Side-chain changes in a minibinder against phosphoadenosine 5'-phosphosulfate reductase

The target is phosphoadenosine 5'-phosphosulfate reductase from Actinomycetota.

Target sequence: MPEALRFQQDKTILPDPEGLDLESNRLEGSDPREIIQWAVETYGDGLALSASFGGGEGMALLDMISKITNKVTVLTIDTGFIFKETAEFREEVMRRYKLPVEVLKPALSIEEQVERYGDQMRTCTPDLCCQIRKIEPLQRALSRYDAWMTGIRRVQTPQRANTKIAAWEERYGAAKIAPLAGWTDEQVWNYVREHDVPVNPLLHQGYKSIGCEPQTRPVHDDEDPRAGRWSGTEKTECGLHWVSAAGS

Starting binder sequence: SAREFRVRARPLRVRLYRAMAAGDRDELRRLVRELYAWLASGDFETERQVQIVEQALRIARKAL

Computed backbone of the complex, before any changes:
Amino acid sequence: MPEALRFQQDKTILPDPEGLDLESNRLEGSDPREIIQWAVETYGDGLALSASFGGGEGMALLDMISKITNKVTVLTIDTGFIFKETAEFREEVMRRYKLPVEVLKPALSIEEQVERYGDQMRTCTPDLCCQIRKIEPLQRALSRYDAWMTGIRRVQTPQRANTKIAAWEERYGAAKIAPLAGWTDEQVWNYVREHDVPVNPLLHQGYKSIGCEPQTRPVHDDEDPRAGRWSGTEKTECGLHWVSAAGS
Amino acid sequence: SAREFRVRARPLRVRLYRAMAAGDRDELRRLVRELYAWLASGDFETERQVQIVEQALRIARKAL
Repeated sequence: MPEALRFQQDKTILPDPEGLDLESNRLEGSDPREIIQWAVETYGDGLALSASFGGGEGMALLDMISKITNKVTVLTIDTGFIFKETAEFREEVMRRYKLPVEVLKPALSIEEQVERYGDQMRTCTPDLCCQIRKIEPLQRALSRYDAWMTGIRRVQTPQRANTKIAAWEERYGAAKIAPLAGWTDEQVWNYVREHDVPVNPLLHQGYKSIGCEPQTRPVHDDEDPRAGRWSGTEKTECGLHWVSAAGS
Repeated sequence: SAREFRVRARPLRVRLYRAMAAGDRDELRRLVRELYAWLASGDFETERQVQIVEQALRIARKAL
């Protein structure tokens, strides 16, 4: 009996969904590095970073993390459709930073996917392709983690406008943490310049948002940065960061 | 290992949070029994692992 009462006084070790909402509110407006420090202290080696190596914000986040800890694993998805330039950039960057990396692959090859679901799957246009080649690999990897960080920012899309700093993500069985949620484009690029952060070389060739090769084109200076993603469709988000209405 | 612990613990935490949101008392009772049995087994490598399972048990019991 005294033993059981003593354990009832222990502090929360891993925040539950309500605890995450409280931490998210407390961390709102904080410097991203304070948010990263909180995540590292809370989750230890159960903390991962998801990185696409396409945007400057993800590279800024990677650089910040590398200066705080060497124990966060970088998760990166090889959809089979990434640009050669992105893959080469990723390999070069990961040699520079001393963080562990896991390259995540879909369970199906592109050929197996096309055989099962049809030729339209060769370009990764349908939402089903995103489920198969991005969401499922990430879900599988996150079974080994308690939380993951991502470089998403509220200003990037309407779907991201209400991004919480920290929230429970039931479909991944993990907390999602967005240290840069409140950052502007200017803050990201100021950090990149100030810290000499490497960026995807395609960003210097007229690409302003970089994803899978068949679904990414260069944009004109007067276009929305993401206008080159899924051109000719109504798609603006692949669903990787979709937040349940019940939890948000 | 820490990885093996997380693979076992995370499904239980997902079930727990879902049962709490739904008010599913029968599932909460099942989770309490499973968490007690796990703690009783002593199959832990670190004090942190024990504390995580104890926390889950406290949350489940409080939700009942």

All structures and outcomes described here are computed predictions, and none has been measured in an experiment.

The starting binder serves as the working design, and the first candidate changes its glutamine 55 to tyrosine. Gln55, on helix 3, rests against the target's Thr12 and Ile13 and hydrogen-bonds to the backbone of Leu14. The modelled interaction gets much weaker. The variant cannot be placed on the target with confidence, so any explanation is tentative, but a slim amide probably reaches this loop's backbone in a way a bulky ring cannot. Gln55 stays.

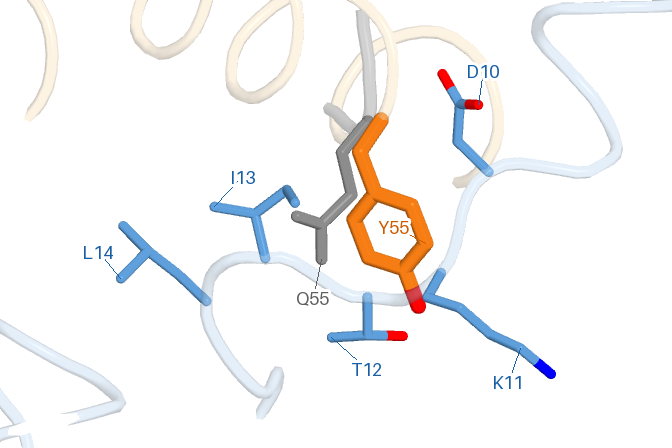
Glutamine 55 to tyrosine, overlaid on the earlier pose, with the old side chain in gray, the new one in orange and target residues Asp10 to Leu14 in blue. In every panel, a dashed line is a polar contact in that particular model; the description keeps to bonds found in a majority of the models.

On helix 1 of the binder, the next candidate changes arginine 10 to lysine. Arg10 lies against the target's Ser143 and Gly173 and hydrogen-bonds to the backbone of Tyr172 and Gly173. With this change, the modelled interaction gets stronger. Lys10 bonds to the target backbone at Leu142, Tyr145 and Gly173 and touches Ser143 and Tyr145. Both side chains are positive, so the gain probably comes from shape: lysine's compact ammonium tip may fit among the backbone carbonyls better than arginine's broad, flat guanidinium group. This candidate becomes the working design.

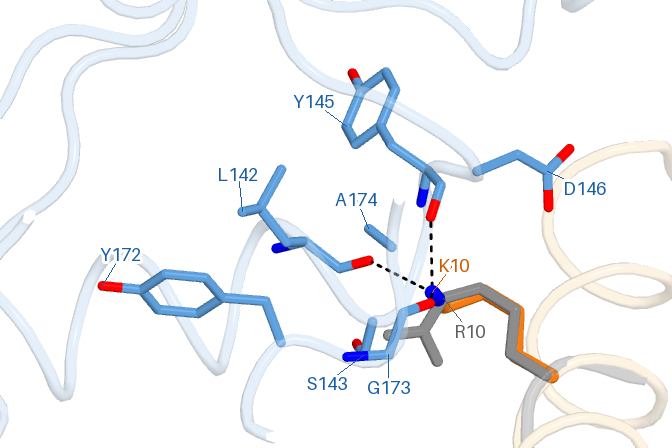
Arginine 10 to lysine, with target residues including Leu142, Ser143, Tyr145, Tyr172 and Gly173.

Farther along helix 1 comes a change of tyrosine 17 to methionine. Tyr17 sits against the target's Asp16, Pro17 and Trp168. The result is a much weaker modelled interaction, with no dependable pose. Aromatic rings often stack well against proline and tryptophan, and a flexible methionine may be a poor substitute for that flat surface. The working design keeps Tyr17.

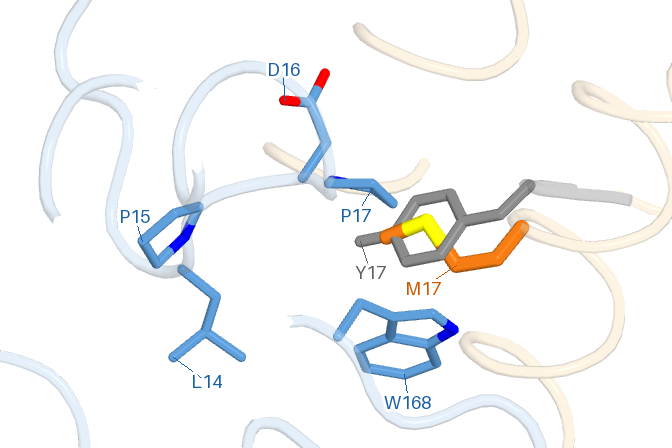
Tyrosine 17 to methionine, beside the target's Leu14, Pro15, Asp16, Pro17 and Trp168.

Another candidate changes the binder's lysine 10 to isoleucine. Lys10 donates hydrogen bonds to the target backbone at Leu142, Tyr145 and Gly173. Here the modelled interaction weakens sharply. The binder adopts a different pose, in which Ile10 touches only the target's Ser143. A short, branched hydrocarbon cannot donate hydrogen bonds, which suggests that those bonds help hold the binder in place. Lys10 is retained.

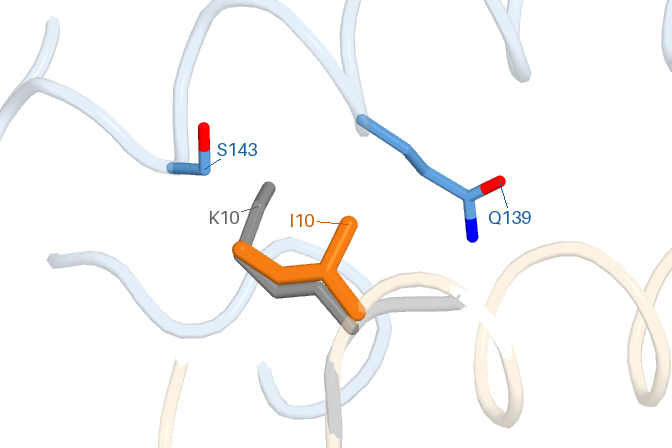
Lysine 10 to isoleucine, with the earlier binder overlaid on the new pose near the target's Gln139 and Ser143.

Next is arginine 18 to asparagine, on helix 1, where Arg18 forms a salt bridge with the target's Glu170. The modelled interaction becomes far weaker. Asn18 only grazes Glu170, and elsewhere the binder's Arg3 loses a hydrogen bond to the target's Tyr145. Asparagine is short and neutral, so it probably lacks both the reach and the charge this glutamate calls for. The change is dropped.

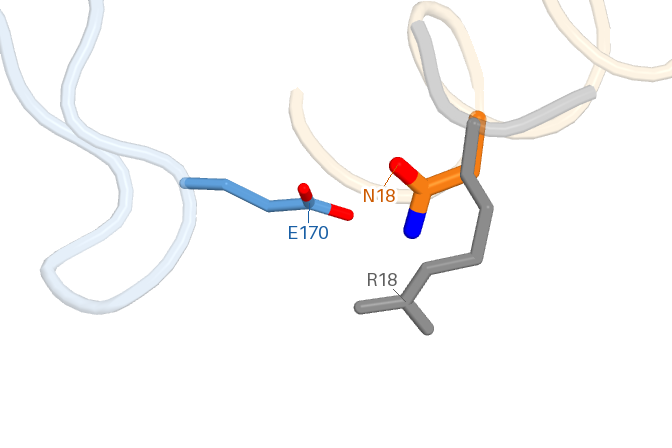
Arginine 18 to asparagine, shown with the target's Glu170.

The change of glutamine 55 to tyrosine now appears in the binder that carries Lys10. In this working design, Gln55 hydrogen-bonds to the backbone of the target's Leu14. The modelled interaction gets weaker. Tyr55 bonds to the target's Asp16 instead, and the binder's Arg6 gains a salt bridge with the target's Asp146. These contacts apparently do not make up for the lost backbone bond. Tyrosine fares worse than glutamine in both backgrounds, and Gln55 remains.

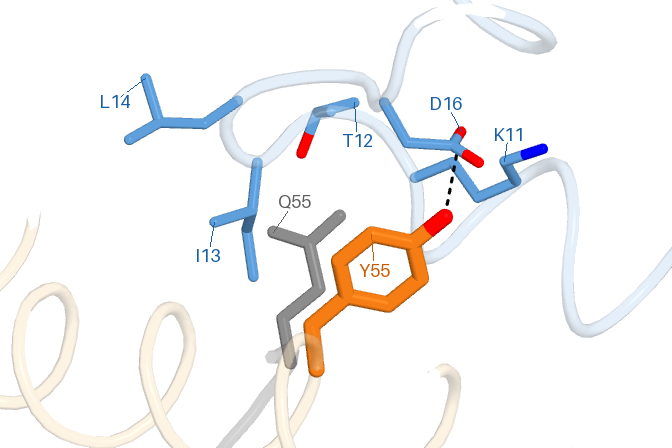
Glutamine 55 to tyrosine, alongside the target's Lys11, Thr12, Ile13, Leu14 and Asp16.

Near the start of helix 1, a candidate changes arginine 6 to asparagine. Arg6 forms a salt bridge with the target's Asp45, lies against Gly46, Arg144, Tyr145 and Asp146, and hydrogen-bonds to the backbone of Arg144. This leaves the modelled interaction much weaker. Asn6 hardly reaches the target's Arg144. The binder's Arg3 also loses its salt bridge with the target's Glu102, though it no longer sits close to the like charge of Arg144. Length and positive charge both seem to matter at position 6, and the arginine is kept.

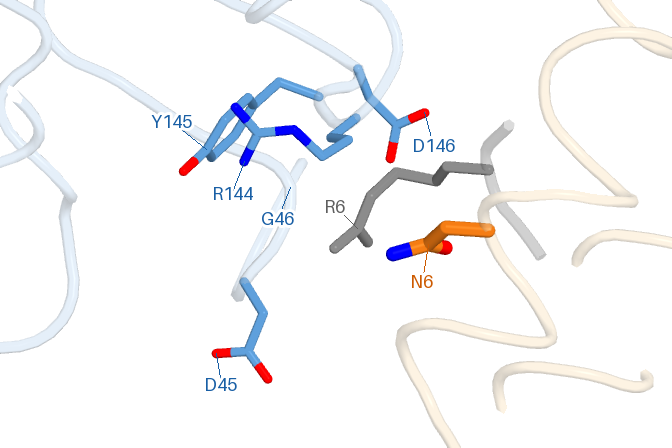
Arginine 6 to asparagine, among the target's Asp45, Gly46, Arg144, Tyr145 and Asp146.

The following candidate changes the binder's tyrosine 17 to tryptophan, exchanging the ring that meets the target's Asp16, Pro17 and Trp168 for another aromatic group. The modelled interaction weakens greatly, and no reliable placement emerges. Being aromatic is evidently not enough, and the larger fused ring may not fit where tyrosine does. Tyr17 stays.

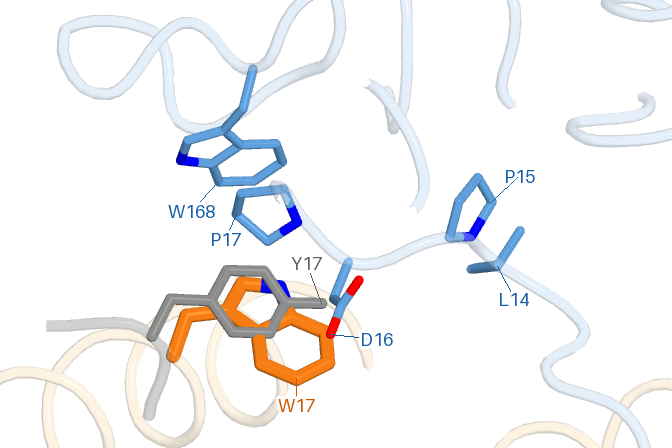
Tyrosine 17 to tryptophan, with target residues Leu14 to Pro17 and Trp168.

Also on helix 1 is the change of methionine 20 to arginine. Met20 makes only glancing contact with the target's Asp16. The modelled interaction comes out stronger. Arg20 forms a salt bridge with that aspartate, so the likely gain is that a long, positive side chain uses a negative charge that neutral methionine could not. The working design now carries both Lys10 and Arg20.

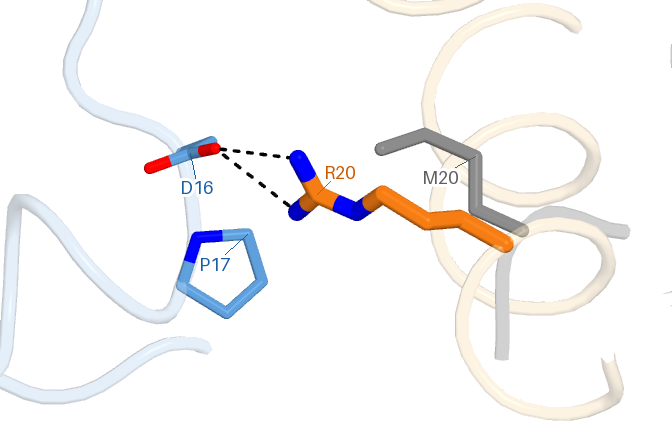
Methionine 20 to arginine, next to the target's Asp16 and Pro17.

The next candidate changes the binder's arginine 18 to tyrosine. Arg18 is still paired with the target's Glu170. A far weaker modelled interaction follows, and the pose is too uncertain to read contacts from. Tyrosine is longer than the asparagine tried earlier but also neutral, which points to the missing positive charge as their shared problem. Arg18 is retained.

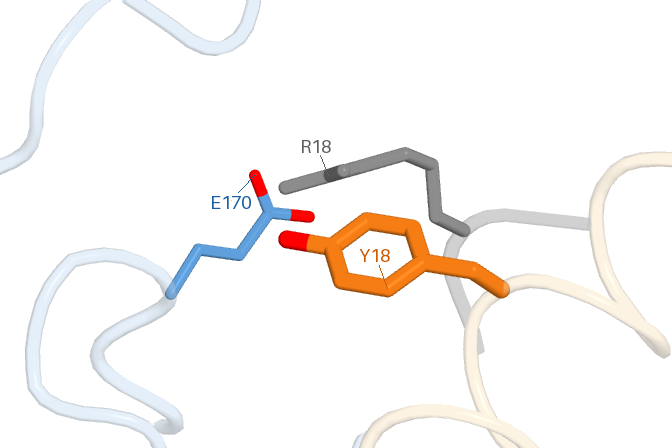
Arginine 18 to tyrosine, shown with the target's Glu170.

Another candidate changes the binder's arginine 6 to tyrosine. Arg6 pairs with the target's Asp45 and runs along Gly46, Arg144, Tyr145 and Asp146. The modelled interaction gets much weaker. Tyr6 keeps much of that packing and hydrogen-bonds to Asp45. Elsewhere, the binder's Lys10 gains contact with the target's Gly173, while its Arg3 loses the salt bridge to the target's Glu102. A neutral hydrogen bond seems a poor replacement for a charge pair here, and the change is set aside.

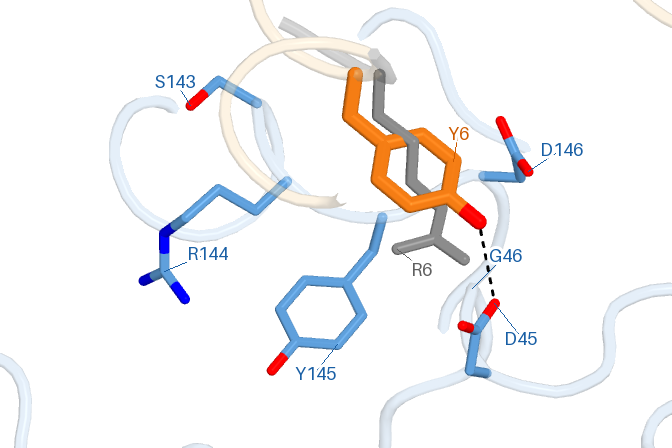
Arginine 6 to tyrosine, with the target's Asp45, Gly46 and Ser143 to Asp146.

The change of arginine 6 to asparagine returns, now in the binder with Arg20. Arg6 starts with the same salt bridge to the target's Asp45 and the same packing around it. Once more the modelled interaction is far weaker. Asn6 merely brushes the target's Arg144 and Asp146, and the contacts of the binder's Lys10 and Arg3 shift just as they do with Tyr6. Every replacement tried at position 6 gives up the charge pair with the target's Asp45, making that a likely cause, although the loss at Arg3 may contribute. Arg6 stays.

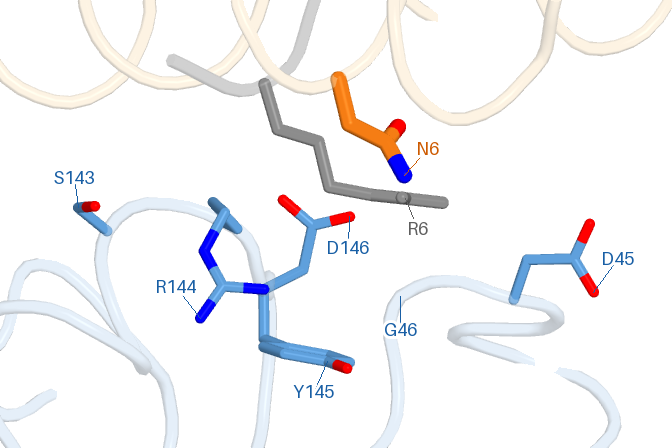
Arginine 6 to asparagine, near the target's Asp45, Gly46 and Ser143 to Asp146.

On helix 3, a candidate changes isoleucine 52 to tryptophan. Ile52 makes hydrophobic contact with the target's Ile13 and Leu14. This weakens the modelled interaction by a large margin. Trp52 still touches Leu14 but no longer meets Ile13. The binder's Lys10 gains contact with the target's Gly173, and its Arg3 loses the salt bridge to the target's Glu102. A broad, rigid ring probably meshes with this aliphatic patch less well than isoleucine does. The working design keeps Ile52.

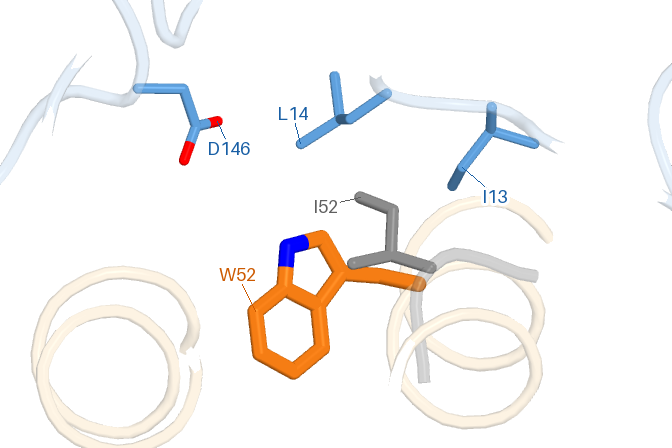
Isoleucine 52 to tryptophan, beside the target's Ile13, Leu14 and Asp146.

Back on helix 1, the next change is tyrosine 17 to histidine. Tyr17 rests on the target's Asp16, Pro17 and Trp168. The modelled interaction turns out much weaker, even though His17 touches the same residues. The binder's Arg6 loses packing against the target's Arg144 and Tyr145 but gains a bond to the backbone of Asp45. The binder's Val14 also reaches the target's Gly173, and its Arg20 gains a salt bridge with the target's Glu18. These contacts do not readily explain so large a drop, though the smaller, more polar ring may cover the surface less well. Tyr17 remains.

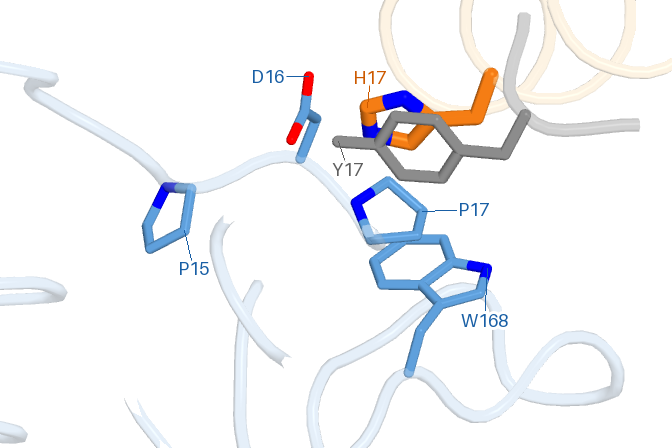
Tyrosine 17 to histidine, with the target's Pro15, Asp16, Pro17 and Trp168.

A further candidate changes the binder's lysine 10 to glutamate. In the working design, Lys10 hydrogen-bonds to the target backbone at Leu142, Tyr145, Tyr172 and Gly173 and leans on Tyr145. The modelled interaction becomes much weaker, and the binder has no trustworthy pose. A negative carboxylate cannot donate hydrogen bonds and is probably repelled by the carbonyl oxygens that suit lysine. Lys10 is kept.

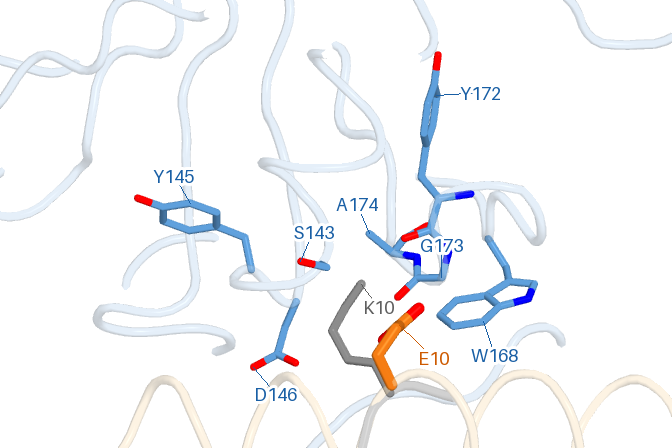
Lysine 10 to glutamate, overlaid on the earlier pose, with target residues including Ser143, Tyr145, Asp146, Tyr172 and Gly173.

Next comes a change of the binder's tyrosine 17 to arginine, at the position that contacts the target's Asp16, Pro17 and Trp168. The modelled interaction weakens steeply, leaving the binder's placement unresolved. Although Asp16 is acidic, this spot appears to need a ring of tyrosine's size and character more than a positive charge. That reading also fits methionine, tryptophan and histidine. The change is not carried forward.

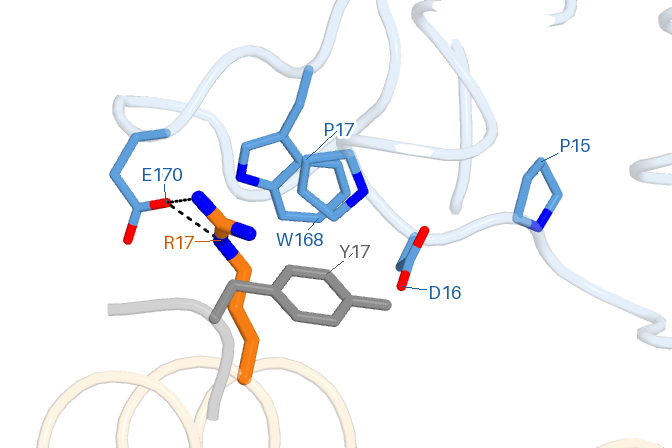
Tyrosine 17 to arginine, among the target's Pro15, Asp16, Pro17, Trp168 and Glu170.

In the middle of helix 1, a candidate changes arginine 13 to proline. Arg13 lies against the target's Leu14 and forms a salt bridge with Asp146. The modelled interaction gets far weaker, and no pose is predicted with confidence. Proline removes the charge and also tends to kink a helix, because it lacks a backbone amide hydrogen. Either effect could be responsible, and this candidate cannot separate them. Arg13 stays.

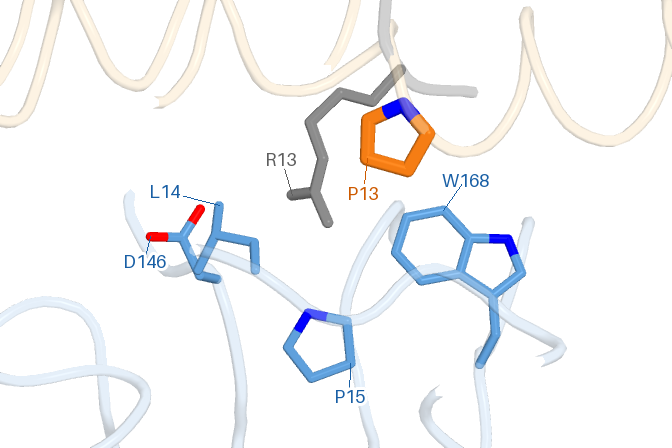
Arginine 13 to proline, overlaid on the earlier pose beside the target's Leu14, Pro15, Asp146 and Trp168.

The best design of the series combines arginine 10 to lysine with methionine 20 to arginine. Its modelled interaction is much stronger than that of the starting binder, and its interface is predicted with confidence.

Final binder sequence: SAREFRVRAKPLRVRLYRARAAGDRDELRRLVRELYAWLASGDFETERQVQIVEQALRIARKAL

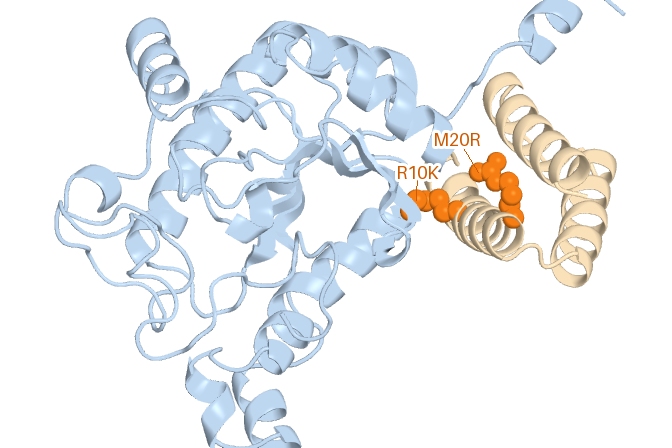
The whole final complex, with the target in pale blue, the binder in pale orange and the side chains that differ from the start as orange spheres.

The predictions favor a binder whose helix 1 offers long, positive side chains to the target's acidic residues: Arg6 to Asp45, Arg13 to Asp146, Arg18 to Glu170 and Arg20 to Asp16. At binder position 10, they prefer lysine even to arginine for bonding to the target backbone around Leu142, Tyr145 and Gly173. At binder position 17, they favor tyrosine over every alternative tried against the target's Pro17 and Trp168.

On helix 3, the predictions favor modest side chains along the target's loop from Thr12 to Leu14, with isoleucine at binder position 52 for hydrophobic packing and glutamine at 55 for backbone hydrogen bonds. The binder's Arg3, Val14, Arg48, Gln51 and Arg58 also contact the target, but no candidate varies them. In these models, the changes to avoid are neutral residues at binder positions 6 and 18, a hydrophobic or acidic residue at 10, proline at 13, loss of the tyrosine at 17, and bulky aromatic rings at 52 and 55.